# A minibinder for a bacterial 4-epimerase

The target is a bacterial N-acetyl-alpha-D-glucosaminyl-diphospho-ditrans, octacis-undecaprenol 4-epimerase.

Target sequence: MTQRVLITGANGFVGQAVSQALLQRGDSVVGVVRRPQTTVEGVREWLFDANDFEGIDQRWPVATRCDAVIHLAARVHMKHETTADPLAAYRATNVTGALRVAAAARRAGARRFVFVSSIKAVGESSAGRPITEADEPTPTDPYGISKLEAERALIDYGRESGLEIVIVRPPLVYGPGVRANFLQLMSAIANGVPLPLGAIAARRSLLFVDNLADALVHCTTDPRAAGETFHVTDGRDLSVSELARSLATQLHAPARLIPVPVGLLSLAGRLSGRSAQVDRLIGELRLDSSHIRERLGWYPPYTVEHGLLETAAWYRSTH

Starting binder: MDDDDDDEEVEENTRRMLDIARRLEEILRNAASDGSSFFDYFEQVVSLGGEYFELIADFISFLF

This is the structural model for those sequences.
């Protein structure tokens, strides 16, 4: 039951939630970080700053053994890519780096490697029904492509080495400490920015960070998880309109959602050369998370309502 | 990127959105009260509305 778990990306948004969940279970936690003093109290920090985990096997501390890895570190999706070959940069971190960690951890005694993938590895849209783990993935951007390639490479490595690989594919992750575009959405709503979102009915899957953490921690021990790929969600999908309205309520702000018809948004996207952005905004992208429930008996411990309440309360206390 | 840099960017973008929204409202109000050329107000609304749309589409589309 008690395990020695190594987390890459331990200082990040998801890494802090996972660290808390492991410590609450009584596990020994080693967090691999690039900067000191950035992890949750109780995590033993391992400062490792080499690009793409190069040399991690040679620099693995001799006394550090692990039973399981949760691999969160990744080159993340960037608005303004500045490298000449973005796919190569994503592959170096997300594929090669992940394999280096897996191989080094296996030598250190790991029996389980939990890889956090992404909905971006699955695709950009669902066609009226939620996407299952059995459906053929259709990633379209370099981040999603690299995550899918990492999944396949790790699965192959697991076959060859006996390391038990678990793939977890979350959708949009939210919660206290969320950064970037979710934070921007909350700021816009809290300040009363009129948003042209009121008529968007297409639903998208969401995942509260503590639900993700609970699922990842469960995947380190359950023998039924070995070799599996899981979609994980809160179990209730929301439209952007529903999300924005719920956030407005919890932020104690007016919901200024202008009901711009979806056809008009689509036209504006075509005329401005932003069809891809608009399609992501108005399109449906739902994951079927029944496999993790049926295979592991795992259910999200928190509702989406609870998660949004916590996230908004955090925003209000820090902004 | 550290949390302070992210917070500053978020605040600046929110301020820009509010400023553009206010300016659009003003232009539409002036067009309603002024009998001048439709094309003068139309061009202003399209240009400024396009900037507003792009700001919102960019951050929301990268949310997903």
């Amino acid at each position: 039951m008690t395990q020695r778990v190594l987390i890459t990306g331990a200082n990040g948004f998801v890494g802090q939630a996972v660290s808390q969940a492991l410590l609450q279970r009584g596990d020994s936690v080693v967090g691999v970080v690039r900067r000191p003093q950035t992890t949750v109290e109780g995590v033993r920090e391992w400062l490792f700053d080499a690009n793409d985990f190069e040399g991690i096997d040679q620099r693995w501390p001799v006394a550090t053994r692990c039973d399981a890895v949760i691999h969160l570190a990744a080159r993340v999706h960037m608005k303004h890519e500045t490298t000449a070959d973005p796919l190569a940069a994503y592959r170096a971190t997300n594929v090669t780096g992940a394999l280096r960690v897996a191989a080094a951890a296996r030598r250190a005694g790991a029996r389980r490697f939990v890889f956090v993938s992404s909905i971006k590895a699955v695709g950009e849209s669902s066609a009226g029904r939620p996407i299952t783990e059995a459906d053929e993935p259709t990633p379209t951007d370099p981040y999603g492509i690299s995550k899918l390639e990492a999944e396949r490479a790790l699965i192959d490595y697991g076959r060859e080495s006996g390391l038990e690989i678990v793939i977890v594919r979350p959708p949009l992750v939210y919660g206290p400490g969320v950064r970037a575009n979710f934070l921007q959405l909350m700021s816009a709503i809290a300040n009363g920015v009129p948003l042209p979102l009121g008529a968007i009915a297409a639903r998208r899957s969401l995942l509260f960070v503590d639900n993700l953490a609970d699922a990842l921690v469960h995947c380190t021990t359950d023998p039924r998880a070995a070799g599996e790929t899981f979609h994980v969600t809160d179990g209730r999908d929301l439209s952007v309109s529903e999300l924005a309205r719920s956030l407005a309520t919890q932020l104690h702000a007016p919901a200024r959602l202008i009901p711009v018809p979806v056809g008009l948004l689509s036209l504006a996207g075509r005329l401005s050369g932003r069809s891809a952005q608009v399609d992501r905004l108005i399109g449906e992208l739902r994951l079927d998370s029944s496999h993790i429930r049926e295979r592991l008996g795992w259910y999200p411990p928190y509702t989406v309502e609870h998660g949004l309440l916590e996230t908004a309360a955090w925003y209000r206390s820090t902004h | 990127m550290d949390d302070d840099d992210d917070d500053e960017e978020v605040e600046e973008n929110t301020r820009r959105m509010l400023d553009i929204a206010r300016r659009l409202e003003e232009i539409l109000r002036n067009a309603a009260s002024d009998g001048s050329s439709f094309f003068d107000y139309f061009e202003q609304v399209v240009s400024l509305g396009g900037e507003y749309f792009e700001l919102i589409a960019d951050f929301i589309s990268f949310l997903f």

All structures and binding effects here are computed rather than measured, and they may be mistaken.

## D6N, D58I and F64Y

The predicted affinity of the D6N/D58I/F64Y variant is compromised relative to its parent, the starting binder. The binder's terminal Phe64 rests against target Leu172, Arg204 and Val240, whereas tyrosine keeps only Arg204, perhaps because its hydroxyl suits this largely nonpolar pocket poorly. Ile58 cannot form aspartate's salt bridge to target Arg274, and Asn6 loses a hydrogen bond to the backbone of target Ala180.

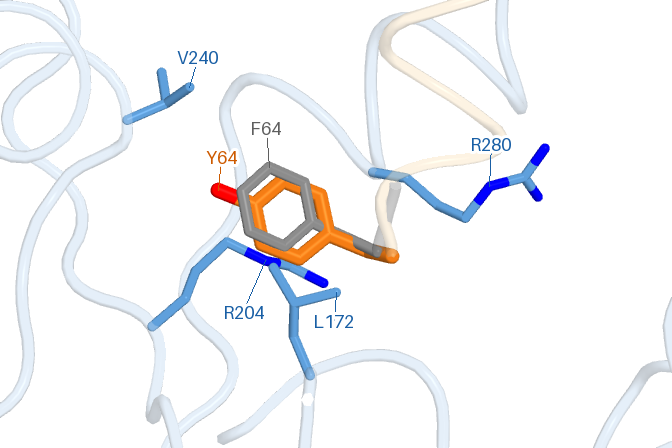
F64Y near Leu172, Arg204 and Val240, with the old side chain gray, the new one orange and target residues blue. These views use one predicted model apiece and draw its polar contacts as dashes; only those that persist from model to model count as bonds in the text.

## L18Q, F59I and F64W

With L18Q, F59I and F64W applied, binding is predicted to be reduced. Trp64 preserves phenylalanine's contacts, so these reveal no penalty for the larger ring. Gln18 trades nonpolar contact with target Val193 for a hydrogen bond to the Asn191 backbone, and Ile59 leaves target Leu185 while its backbone bonds to Asn181. Lost hydrophobic packing may contribute.

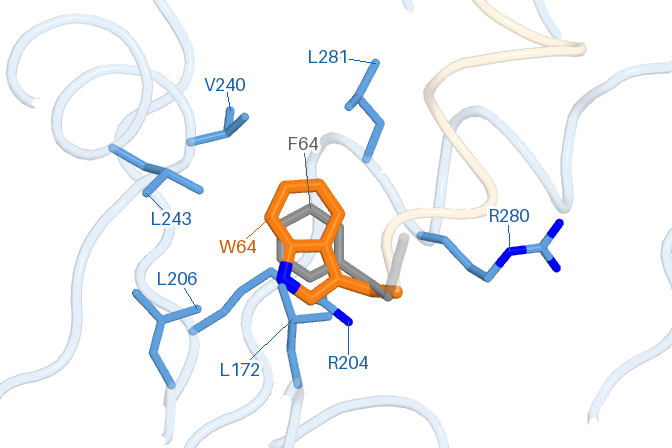
F64W among target Leu172, Arg204, Val240 and Leu243.

## D3E, F59Y and S61A

Together, D3E, F59Y and S61A are modelled as stabilizing for binding, and this variant becomes the parent. In the binder's second helix, Ala61 gives up a backbone hydrogen bond to target Arg280 but adds contact with Leu281, a good partner for a methyl group. Tyr59 stays against target Gln184 and bonds through its backbone to Asn181, as Ile59 does. Glu3 loses the salt bridge to target Arg179, which thus seems dispensable.

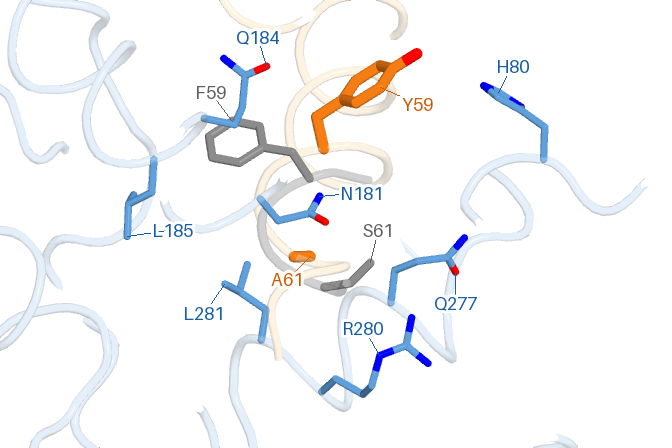
F59Y and S61A beside target Asn181, Gln184, Gln277 and Leu281.

## D7M, E9A and F64L

The D7M/E9A/F64L variant is expected to lose affinity. In the parent, Phe64 also reaches target Leu243, Arg280 and Leu281. The smaller leucine loses Leu172, Val240 and Leu243, suggesting an underfilled pocket. Ala9 removes a salt bridge to target Lys79, while Met7 settles against target Leu183 and His319.

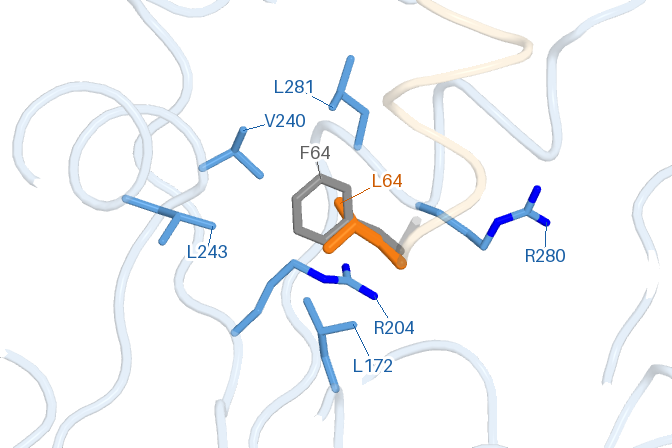
F64L with target Leu172, Arg204, Val240 and Leu243.

## D58K and F64L

For D58K with F64L, predicted affinity goes down. Leu64 again falls short of target Leu172 and Leu243. Lys58 reverses the charge that pairs with target Arg274 and lies against target His80 instead. Either mutation could account for the decline.

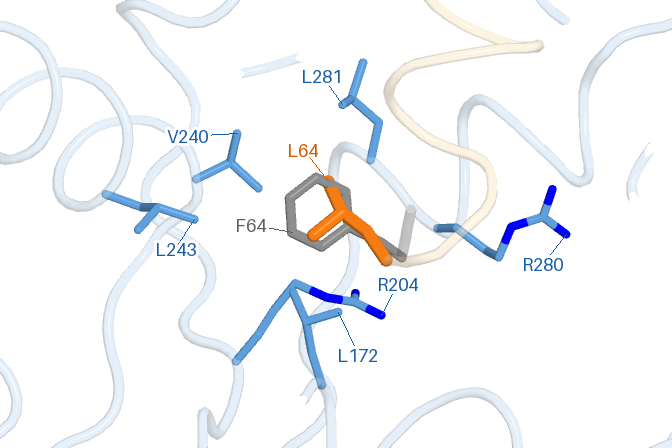
F64L amid target Leu172, Val240, Leu243 and Leu281.

## V10S, E54Y and A61F

The combination of V10S, E54Y and A61F is computed to bind worse than the parent. In the first helix, Ser10 lacks valine's packing against target Leu183 and Gln184. Tyr54 touches target Ser272 and Arg274 but forms no salt bridge. Phe61 reaches target Pro196 and Val278, yet binder Phe64 loses its backbone hydrogen bond to target Arg204, so the added bulk may disturb the nearby terminus.

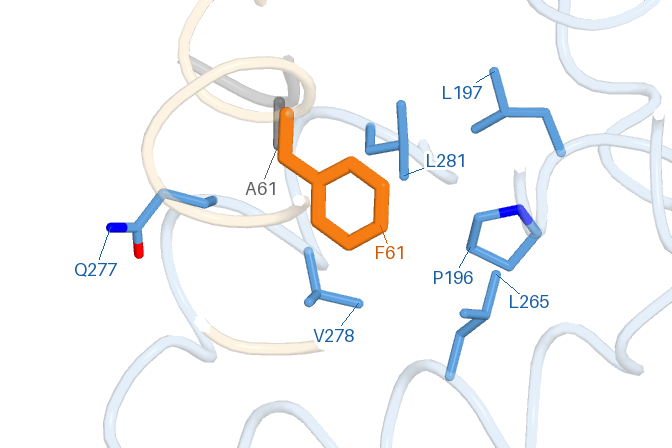
A61F near target Pro196, Val278 and Leu281.

## A57M and F62P

Predicted affinity is improved with A57M and F62P, and both pass into the new parent. Ala57 touches only target Arg274, whereas the long, flexible methionine also reaches Gln277, Val278 and Leu281. This extra burial plausibly outweighs the contacts with target His77 and Lys79 that Pro62 gives up, although neither mutation is tested alone. Binder Glu25 also gains a salt bridge to target Arg256.

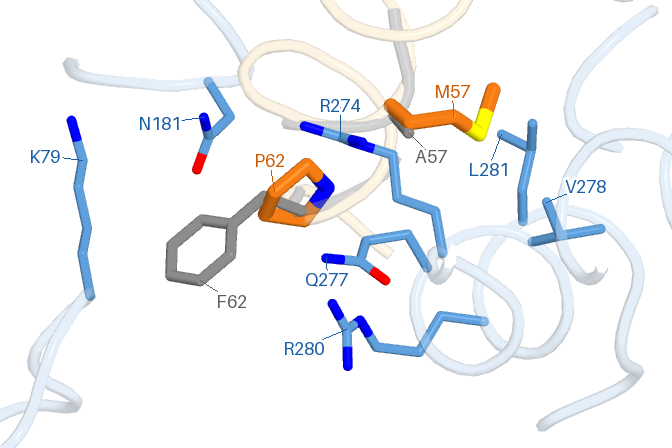
A57M and F62P with target Lys79, Asn181, Arg274, Val278 and Leu281.

## E3D and E54R

With E3D and E54R applied, binding is predicted to stay about the same, and the parent is retained. Arg54 still lies against target Arg274 but replaces a salt bridge with neighboring like charges. Asp3 restores the bridge to target Arg179. The effects may cancel, or both ion pairs may matter little.

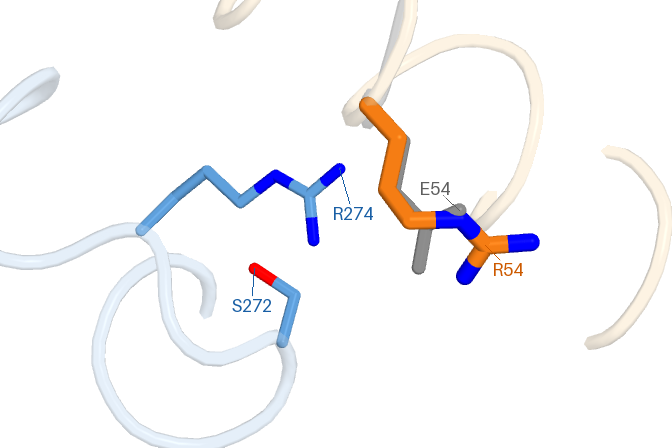
E54R beside target Ser272 and Arg274.

## E3D, F53E and F64I

The set E3D, F53E and F64I is modelled as strongly destabilizing for binding. Phe53 covers target Ala268, Gly269, Ser272 and Val278. Glutamate keeps Ala268 and hydrogen-bonds to Ser272, but brings charge to a mostly nonpolar patch. Ile64 loses target Leu172 and Leu243, and Asp3 only grazes target Arg179. Removing both aromatic anchors probably explains the large drop.

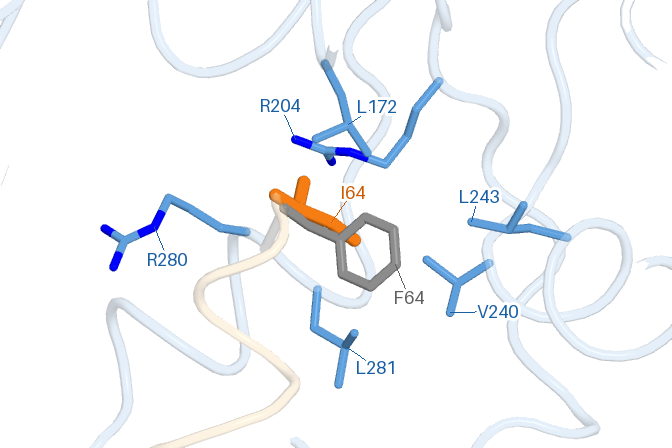
F64I with target Leu172, Arg204, Val240 and Leu243.

## Y52M, F53L and F64Q

The Y52M/F53L/F64Q variant is expected to lose affinity. The binder shifts, and polar Gln64 leaves the pocket to brush target Val14 and Tyr143. Met52 lacks tyrosine's hydrogen bond to the backbone of target Pro194, and Leu53 covers only target Ala268 and Val278. Binder Asn13 and Thr14 also lose their hydrogen bonds to target Gln184, so the disruption spans both helices.

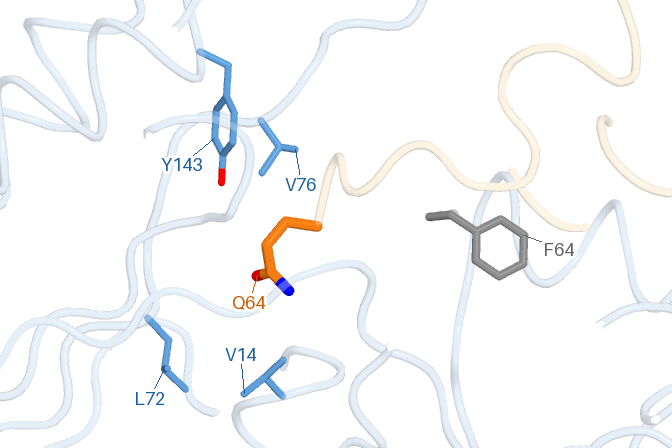
F64Q near target Val14, Leu72, Val76 and Tyr143, with the old binder laid onto the new pose.

## V10I, Y52F and L63K

Predicted affinity falls with V10I, Y52F and L63K. Ile10 keeps valine's packing partners, but Phe52 has no hydroxyl to bond to target Pro194. Lys63 abandons leucine's contacts with target Leu172, Phe182 and Leu185 and lies against Ala180 and Asn181, as though its charge were unwelcome among the hydrophobic side chains.

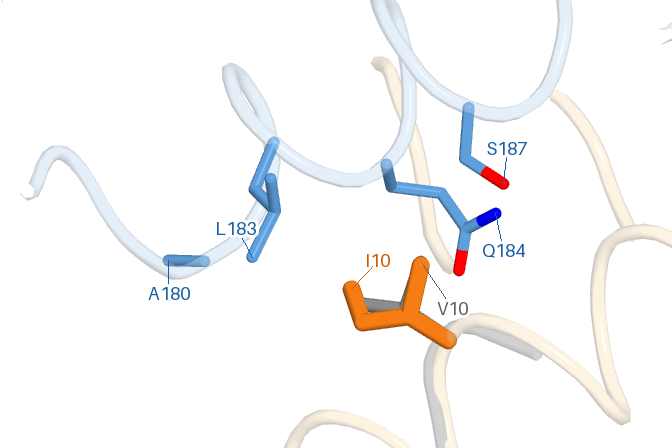
V10I beside target Ala180, Leu183, Gln184 and Ser187.

## D7N, N13E and E25H

The D7N/N13E/E25H variant is computed to bind far worse than the parent. Asn7 keeps the hydrogen bond to target His319. Glu13 exchanges a hydrogen bond to target Gln184 for a salt bridge to Lys79, and His25 loses the bridge to target Arg256. These losses may contribute, but the contacts do not fully explain so large an effect.

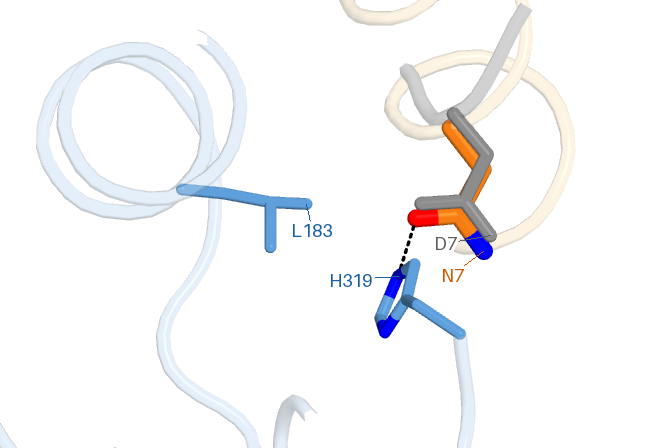
D7N near target Leu183 and His319.

## D5L, Y52H and L63A

Predicted affinity is improved with D5L, Y52H and L63A, making this variant the parent. Leu5 packs against target Ala180 and Asn181, where aspartate has no lasting contact. His52 preserves the hydrogen bond to the backbone of target Pro194, which methionine and phenylalanine cannot donate. Ala63 gives up target Leu172 and Leu185 but, unlike lysine, keeps Phe182, suggesting that nonpolar character matters more than size here. Binder salt bridges from Asp6 and Glu9 disappear without preventing the gain.

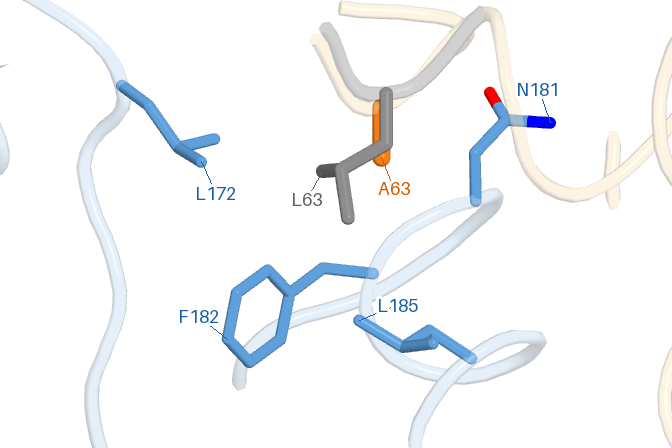
L63A among target Leu172, Asn181, Phe182 and Leu185.

## M1Q, D2Y and I56V

With M1Q, D2Y and I56V applied, predicted binding is roughly maintained, and the parent stays. Gln1 hydrogen-bonds to the backbone of target Arg179 and Phe182, and Tyr2 lies along target His77, Met78 and Lys79, where the old residues make only glancing contacts. Val56 keeps isoleucine's partners, target Leu195 and Pro196. The cost of ordering a flexible tail may offset its new contacts.

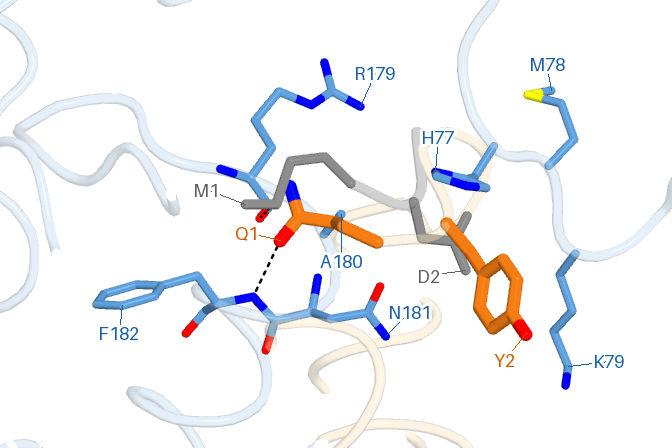
M1Q and D2Y near target His77, Met78, Lys79, Arg179 and Phe182.

## What the target wants from a binder

The best design carries D3E, D5L, Y52H, A57M, F59Y, S61A, F62P and L63A. It is predicted to bind far better than the starting binder, through a confidently modelled interface.

Final binder: MDEDLDDEEVEENTRRMLDIARRLEEILRNAASDGSSFFDYFEQVVSLGGEHFELIMDYIAPAF

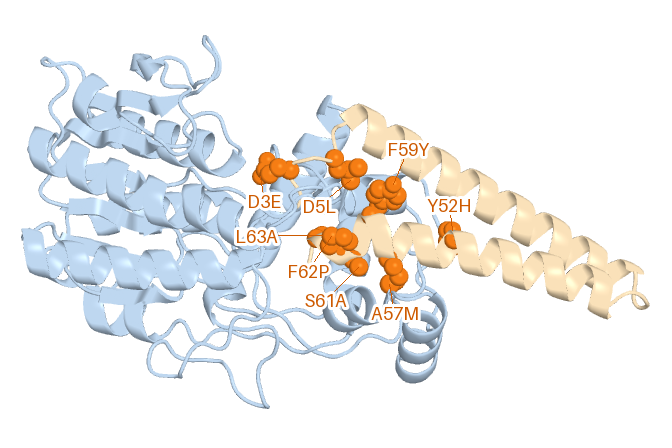
The final complex, with the target pale blue, the binder pale orange and side chains that differ from the start as orange spheres.

Because mutations come in groups, preferences at single positions are inferences. The predictions most consistently favor binder Phe64 in the pocket formed by target Leu172, Arg204, Val240 and Leu243. Every variant replacing it fares worse, whether with a larger, aliphatic or polar residue. They also favor binder Phe53 over target Ala268 and Val278, a long nonpolar side chain at 57 reaching target Val278 and Leu281, and a hydrogen-bond donor at 52 for target Pro194. Small nonpolar residues suit binder positions 61 and 63.

In the first helix, the predictions favor keeping Asn13 and Thr14 bonded to target Gln184, and nonpolar residues at 10 and 18 against target Leu183 and Val193. Binder Asp58 appears worth keeping opposite target Arg274, whereas the ion pair at 54 may be negotiable. They discourage charge at 53 or 63 and bulk at 61. In the N-terminal tail, Leu5 accompanies a predicted gain, but further contacts bring no evident benefit.